# Fitting a helical minibinder to a Yersinia tail fiber protein

A phenylalanine projects from a long helix in the middle of this site, with strands and loops to one side and more helical surface to the other. It belongs to the target, a prophage tail fiber N-terminal domain-containing protein from Yersinia, possibly represented here by just one domain.

Target sequence: MSILVSGVLMDPAGRPISEAQITLTAIANSLSVLNGFSATVETDSAGHYGITLAVGSYSIGIAAEGRNHIYGAITLDDTTGPSTLNQLLKQQIMESEVTPDVILYFRQIQQQVANDLSTVKVLEGRATDAAGSASASRDAAQQYATGLAEAVASAKAYRDQAERDAVTATLGAASATLSKDAATVSQQASAQSENNARQYRDEAKQAATTAAEDA

The starting binder has 66 residues and two helices: MSLIELLREAAERLEEMIEEFSELAEGEDEDDYYNNAIYMVFSEDLNELLREVREELEKLERRERR

Folding the sequences together gives this model.
Amino acid sequence: MSILVSGVLMDPAGRPISEAQITLTAIANSLSVLNGFSATVETDSAGHYGITLAVGSYSIGIAAEGRNHIYGAITLDDTTGPSTLNQLLKQQIMESEVTPDVILYFRQIQQQVANDLSTVKVLEGRATDAAGSASASRDAAQQYATGLAEAVASAKAYRDQAERDAVTATLGAASATLSKDAATVSQQASAQSENNARQYRDEAKQAATTAAEDA
Amino acid sequence: MSLIELLREAAERLEEMIEEFSELAEGEDEDDYYNNAIYMVFSEDLNELLREVREELEKLERRERR
């Protein structure tokens, strides 16, 4: 069973290490690899490496510029998937019961920074949500204000119509009063005409009586 | 302390640790070669976290300029 080990080899500052020799030496005999078996892979100009290894335990030597710089160990078993060298080295280091004080101090600071970053992201999300809620509230208030302006305009229009209707009613009442007064004058004129006609009749009757007596 | 100031301080602490690991990893004594694996491996975590902090810092700084 073979596992792909590949990635980019980097120095602690995150810069690729090109043309580095990675030497893997099997530590014990197995059905898949003999003790002392050695394989070498070189990183390219961008620090890339790749090698397929049988399951087993290996010691690691990494050298650049003609000198050994890094020693480590890795273990590959039938549960190991494709991995970077750093992942495998880290797993082995973390399984060790001997952890240097500097690593414990580093992990403490790393955890503190990770927690601070998480807190900042949560607070940023809350601020964004609050801004969204405020914007929605502003939009709702503007719609409410627009609705109120429309209601006021409608109420004003109804008031203006009621004022026009009141004027019309007043003019109608005045017109009715004038018609009543004219009817009263006409009635008085008719009464006067009746009285005049009665007077003429009485005068004519008197004249007829006078003419009959002369005889 | 503002969130931007908090992240700037966090980035500075990570940068200092990365620099310290880089200096420690330059040791050429054979006894140091096993420690160099530790520095290489854990510096990867530091650099990834620094990248994340810088990304968030850039977001906050851009937002504040608007």

Nothing here is measured: the structures are computed, and every effect on binding is a prediction drawn from them. Each candidate makes swaps in the template, meaning the best binder so far.

## 1. I18V/V41A

I18V/V41A is predicted to bind worse than the starting template. Binder Val41 nestles among target Asn86, Leu89, Lys90 and Ile93, whereas alanine reaches only Leu89 and Lys90. Position 18 is peripheral either way, so the poorer fill at 41 is the likelier cause.

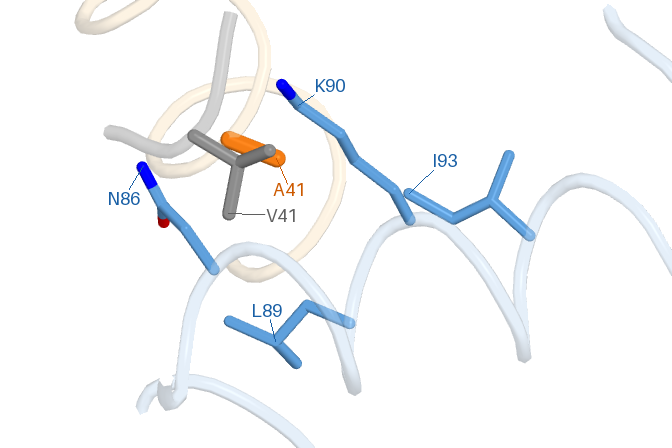
V41A beside target Asn86, Leu89, Lys90 and Ile93, with the old side chain gray, the new one orange and target residues blue. These views use one predicted model apiece and draw its polar contacts as dashes; the discussion ignores those that don't recur across predictions.

## 2. L6I/L49M

L6I/L49M scores above the template and replaces it. Binder position 6 still meets target Asp116, while position 49 keeps target Gln110 and Val113 but leaves Ala114. Flexible methionine may follow the helix surface better, though neither swap is tested alone.

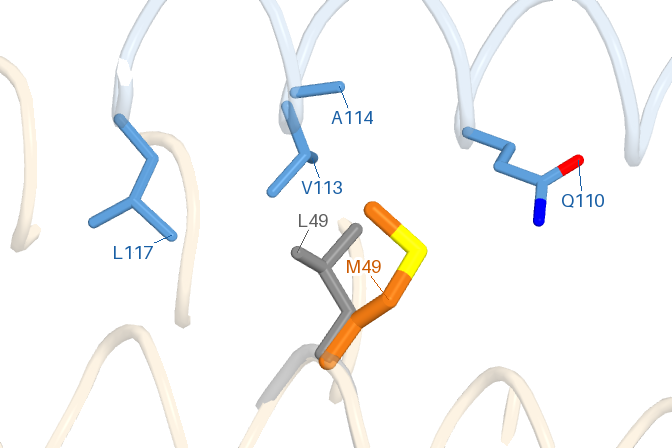
L49M with target Gln110, Val113, Ala114 and Leu117.

## 3. E28A/D29S/F42L/D45E

E28A/D29S/F42L/D45E is expected to be a stronger binder and becomes the template. Binder Leu42 retains only target Phe106 from the old ring's broad contacts. The longer Glu45 preserves the salt bridge to target Lys90 and now also lies against that residue.

The swapped loop residues only graze the target, but neighboring binder Glu30 gains a backbone hydrogen bond with target Ile70. Either region could supply the improvement.

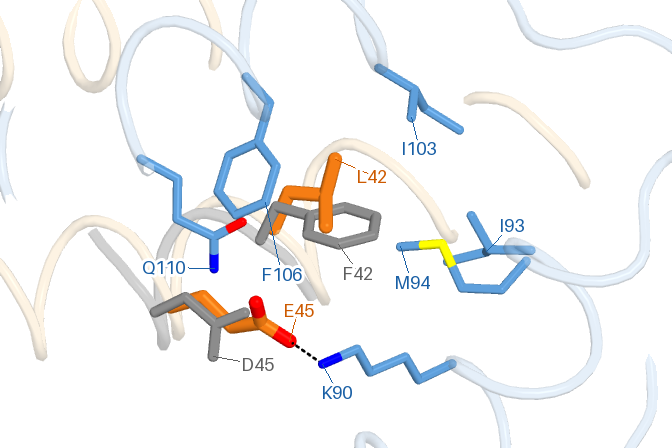
F42L/D45E among target Lys90, Ile93, Met94, Ile103 and Phe106.

## 4. F21M/A28L/D31N/Y33E

F21M/A28L/D31N/Y33E scores far below the template. Binder position 33 loses contact with target Tyr71, and position 21 trades target Val102 for Phe106, while both loop positions stay marginal. A charge beside the hydrophobic target Ile70 may be costly, but the swaps cannot be separated.

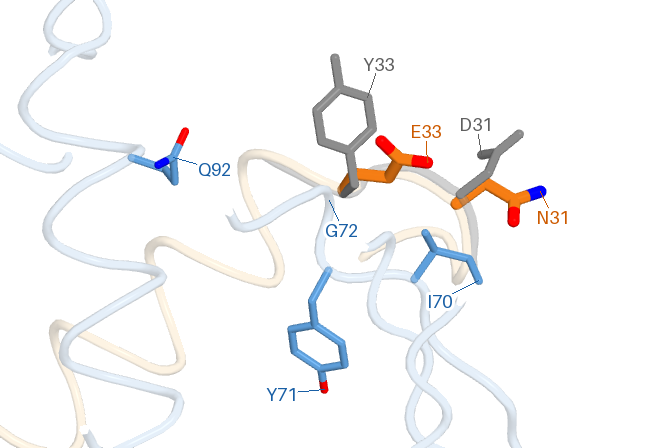
Y33E/D31N near target Ile70, Tyr71 and Gly72.

## 5. N47D/E56K

N47D/E56K is predicted to bind far worse, with no reliable placement on the target. In the template, binder Asn47 hydrogen-bonds to the backbone of target Pro12, and aspartate cannot donate that bond. Binder Glu56 lies against target Lys121, where lysine could be repelled. Both explanations are plausible.

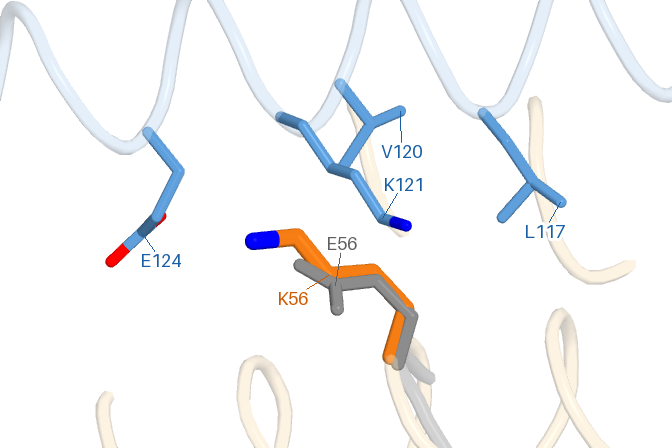
E56K laid onto the template's pose, near target Leu117, Val120, Lys121 and Glu124.

## 6. A28E/E30D

With A28E/E30D, the expected result is a weaker binder. Binder Glu28 gains a salt bridge to target Arg67, but Asp30 gives up target Asn68, His69 and the backbone bond to Ile70. The new charge pair apparently fails to offset a less well seated loop.

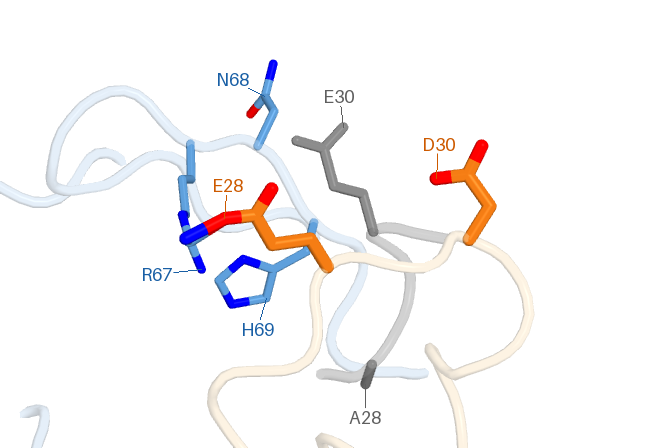
A28E/E30D beside target Arg67, Asn68 and His69.

## 7. S22V/Y33P/L42F/E44D

S22V/Y33P/L42F/E44D scores below the template. Binder Val22 settles against target Pro12 and Ala13, Phe42 adds target Ile93 and Ile103, and Asp44 still hydrogen-bonds to target Asn86, with less packing. Binder Pro33 loses target Gly72 and may strain the start of the second helix. Added contacts evidently guarantee nothing.

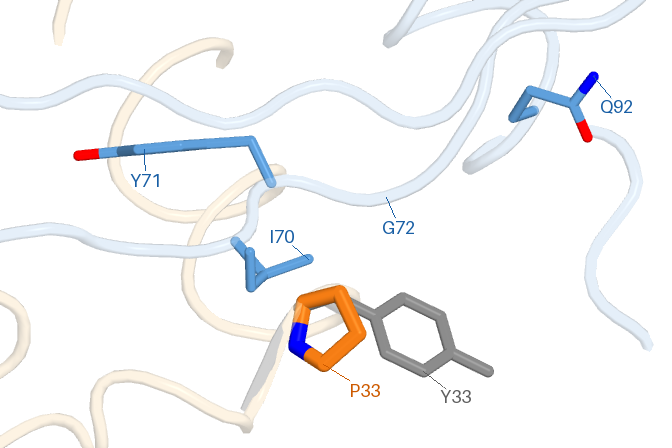
Y33P against target Ile70, Tyr71 and Gly72.

## 8. I6H/L7F/A37G/E44R

Predicted binding falls sharply with I6H/L7F/A37G/E44R, and the binder's position becomes uncertain. The swaps alter residues resting on target Asp116, Val120 and Ile93, along with the hydrogen-bond partner of target Asn86. Helix-loosening glycine or the charge reversal could be responsible, among other possibilities.

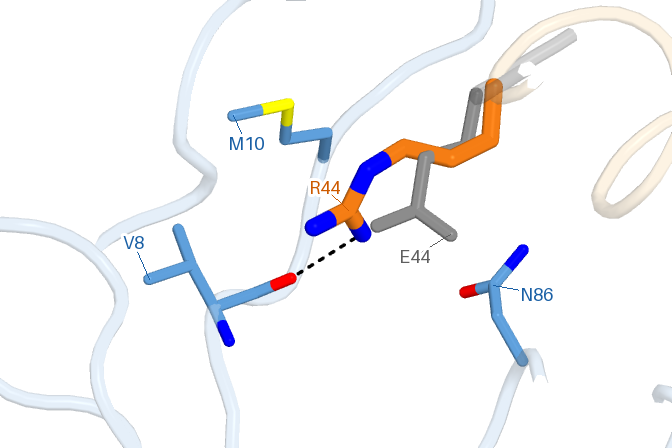
E44R with target Val8, Met10 and Asn86.

## 9. D31F/M49S

D31F/M49S is expected to be a much weaker binder, and no dependable complex emerges. Binder Asp31 only brushes target Ile70, whereas Met49 covers target Phe106 and Gln110. Small, polar serine probably cannot replace that cover, although the new loop aromatic may also hurt.

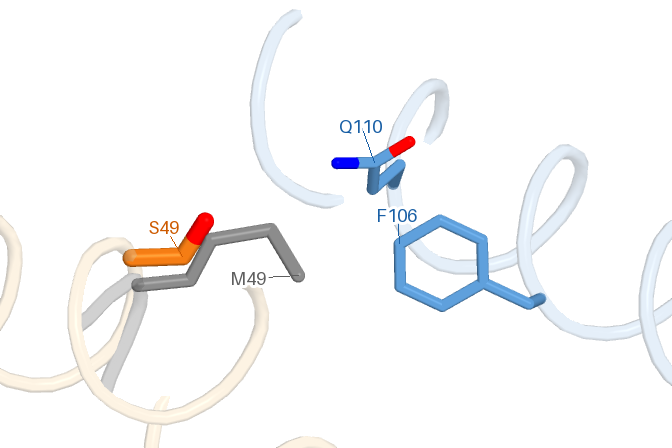
M49S opposite target Phe106 and Gln110.

## 10. E30R/E44I

E30R/E44I scores well below the template. Binder Arg30 comes away from target Asn68, His69 and Ile70, as aspartate does at this position. Binder Ile44 touches target Met10 and Asn86, but its side chain cannot hydrogen-bond. Both polar losses may contribute.

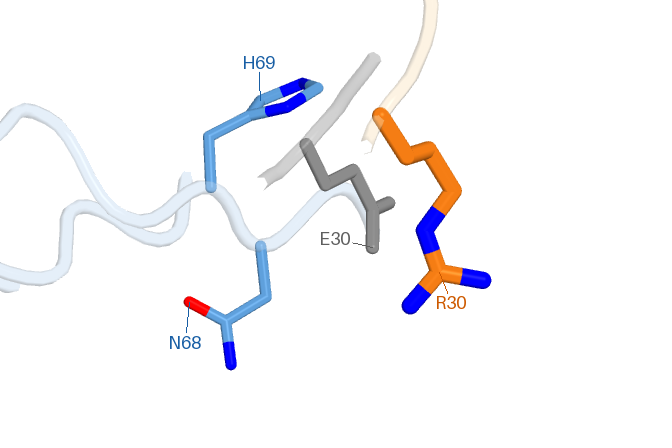
E30R near target Asn68 and His69.

## 11. L7M/L42F/E44S/E52L

L7M/L42F/E44S/E52L is predicted to bind worse. Binder Met7 and Phe42 broaden their contacts, and Ser44 keeps the hydrogen bond to target Asn86 without the packing. Binder Leu52 forfeits a salt bridge to target Lys121 and hardly reaches Leu117. The contacts do not single out a cause.

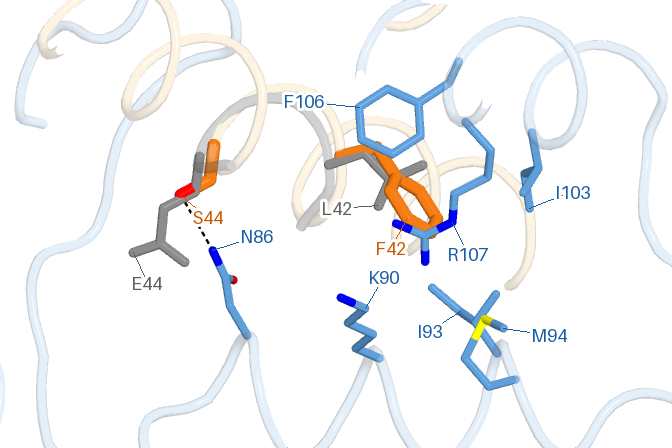
L42F/E44S among target Asn86, Ile93, Ile103 and Phe106.

## 12. L7R/Y33F

For L7R/Y33F, predicted binding is far worse and the docking is unresolved. Arginine puts a charge where binder Leu7 meets the nonpolar target Val120. That seems more disruptive than removing a hydroxyl from binder Tyr33, though neither change is isolated.

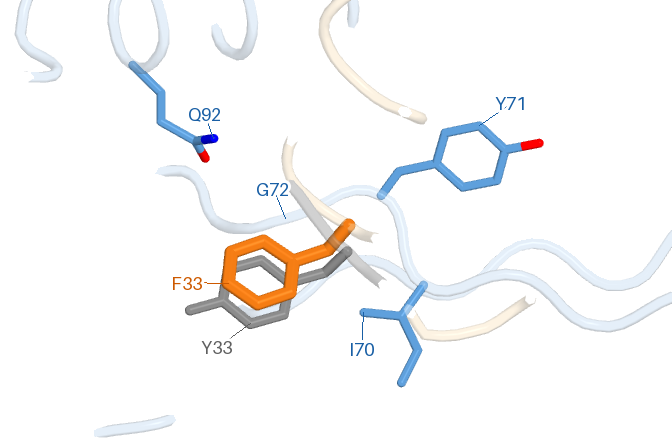
Y33F beside target Ile70, Tyr71 and Gly72.

## 13. L7V/A25G/E30K/M40F

L7V/A25G/E30K/M40F scores far below the template and cannot be placed reliably. Binder Met40 normally fits among target Ile62, Tyr71 and Asn86, where a rigid ring might clash. Replacing binder Glu30, shortening Leu7 and putting glycine in a helix are also suspects.

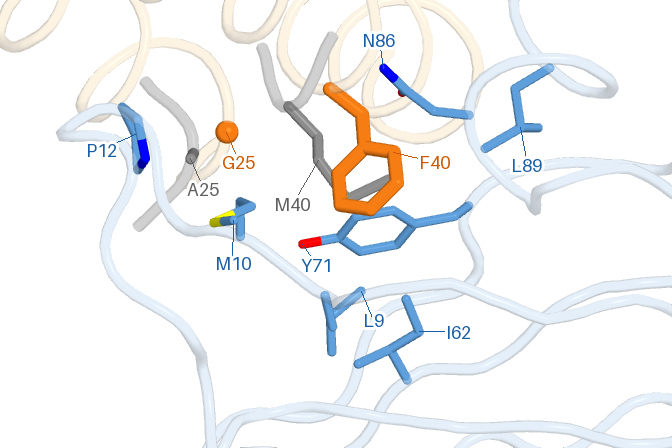
M40F/A25G with target Pro12, Ile62, Tyr71 and Asn86.

## 14. A10S/Y33P

A10S/Y33P is expected to bind more weakly. Binder Ser10 gains a hydrogen bond to target Asp116, but binder Arg13 and Asn36 lose theirs to target Gln112 and His69, respectively. Binder Pro33 again misses target Gly72, and its constrained backbone may disturb its neighbors.

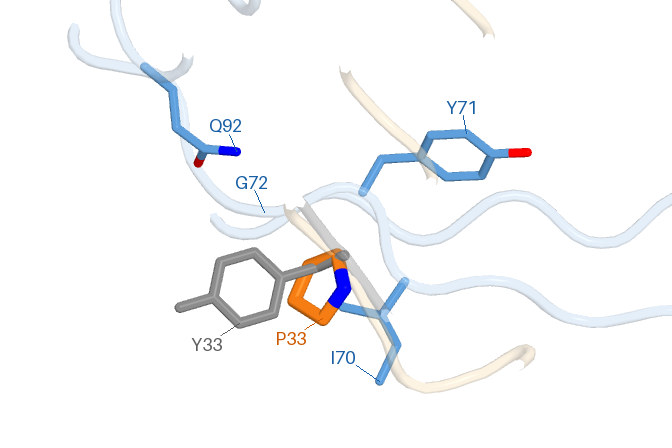
Y33P near target Ile70, Tyr71, Gly72 and Gln92.

## 15. L3P/L14V

L3P/L14V is predicted to bind better and is carried forward as the template. Binder Pro3 keeps target Val120 and Leu123, and sits in the first helical turn, where proline is usually tolerated. Binder Val14 draws back from target Val113.

Elsewhere, binder Ala10 gains target Asp116 and binder Leu42 gains target Ile103, while the salt bridge to target Lys121 disappears. The helices may settle more comfortably, but the contacts give no clear explanation.

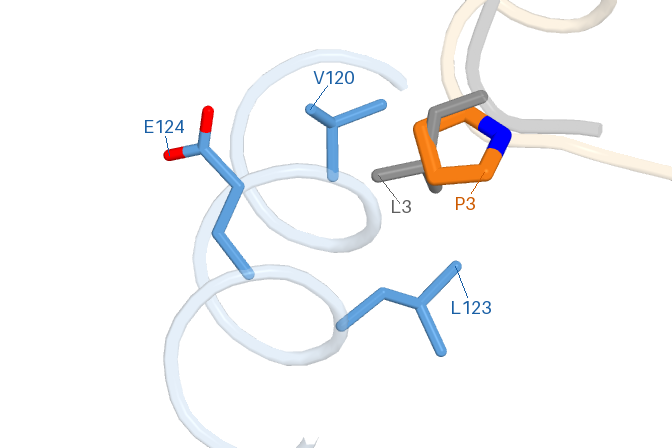
L3P next to target Val120, Leu123 and Glu124.

## 16. A25S/Y33A

A25S/Y33A scores about level with the template, which stays in place. Binder position 25 remains peripheral, and Ala33 holds target Ile70 and Tyr71 without reaching Gly72. The ring therefore looks dispensable, and losing Gly72 probably does not explain the Y33P candidates.

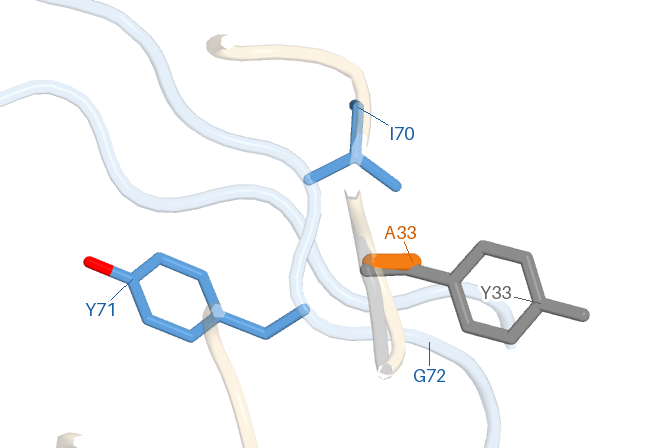
Y33A against target Ile70, Tyr71 and Gly72.

## 17. V41H/E56H

V41H/E56H is expected to be a far weaker binder. The pose shifts: binder His41 has no lasting target contact, His56 leaves target Leu117, and the binder loop loses contacts too. Bulky, polar histidine probably fits poorly in valine's niche by target Leu89 and Ile93.

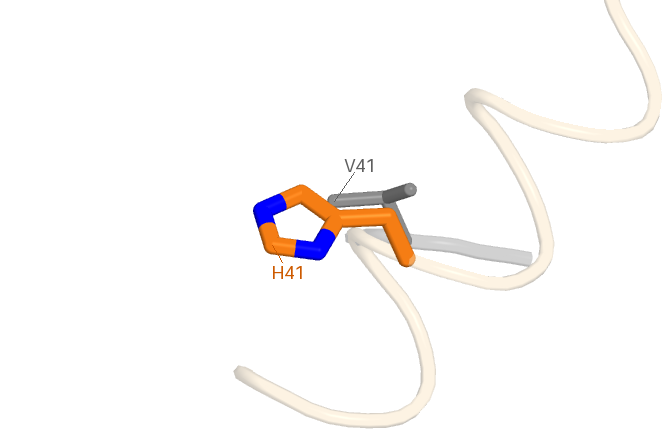
V41H with the old binder laid onto the new pose and no target residue close enough to draw.

## 18. F21L/A37I/L42I/E45W

F21L/A37I/L42I/E45W scores far below the template, leaving no trustworthy bound arrangement. Tryptophan cannot keep the salt bridge to target Lys90, and isoleucine at binder position 37 may crowd target Ile93. The other swaps reshape side chains facing target Val102, Ile103 and Phe106, so the cause remains open.

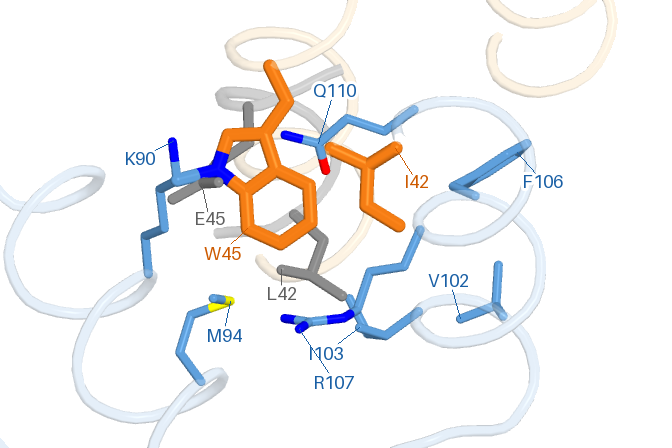
E45W/L42I among target Lys90, Ile103 and Phe106.

## The resulting design

The best design is candidate 15, which carries L3P/L6I/L14V/E28A/D29S/F42L/D45E/L49M. It is predicted to bind far better than the start, with a confidently modelled interface.

Final sequence: MSPIEILREAAERVEEMIEEFSELAEGASEDDYYNNAIYMVLSEELNEMLREVREELEKLERRERR

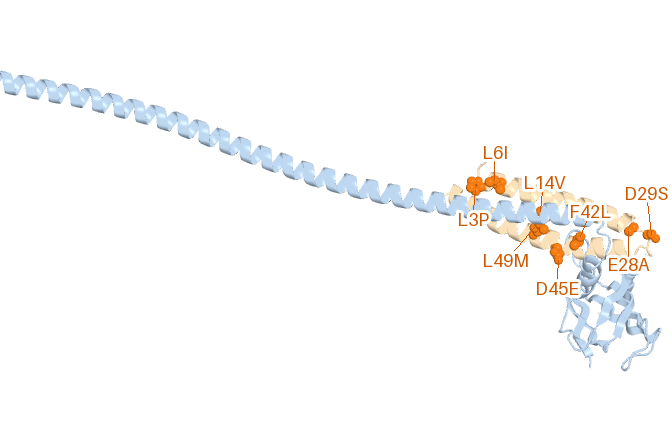
The final complex, with the target pale blue, the binder pale orange and side chains that differ from the start as orange spheres.

## What this target wants

The predictions favor a hydrophobic center with carefully sized side chains, although every candidate combines swaps, so individual preferences are inferred. Keep binder Val41 against target Leu89 and Ile93, with small Ala37 and flexible Met40 nearby. Surround target Phe106 with binder Met17, Leu42, Leu46 and Met49, and keep binder positions 3, 6 and 7 nonpolar over target Val120.

Around that center, the favored design has specific polar partners. Binder Glu30 pairs its backbone with target Ile70, Glu44 hydrogen-bonds to target Asn86, Glu45 bridges to target Lys90, and Asn47 donates to the backbone of target Pro12. Binder position 33 appears to accept tyrosine or alanine.

The predictions argue against shrinking binder Val41 or Met49, adding bulk at 37, 40 or 41, placing charge at 7 or 33, putting proline at 33, or replacing those polar partners.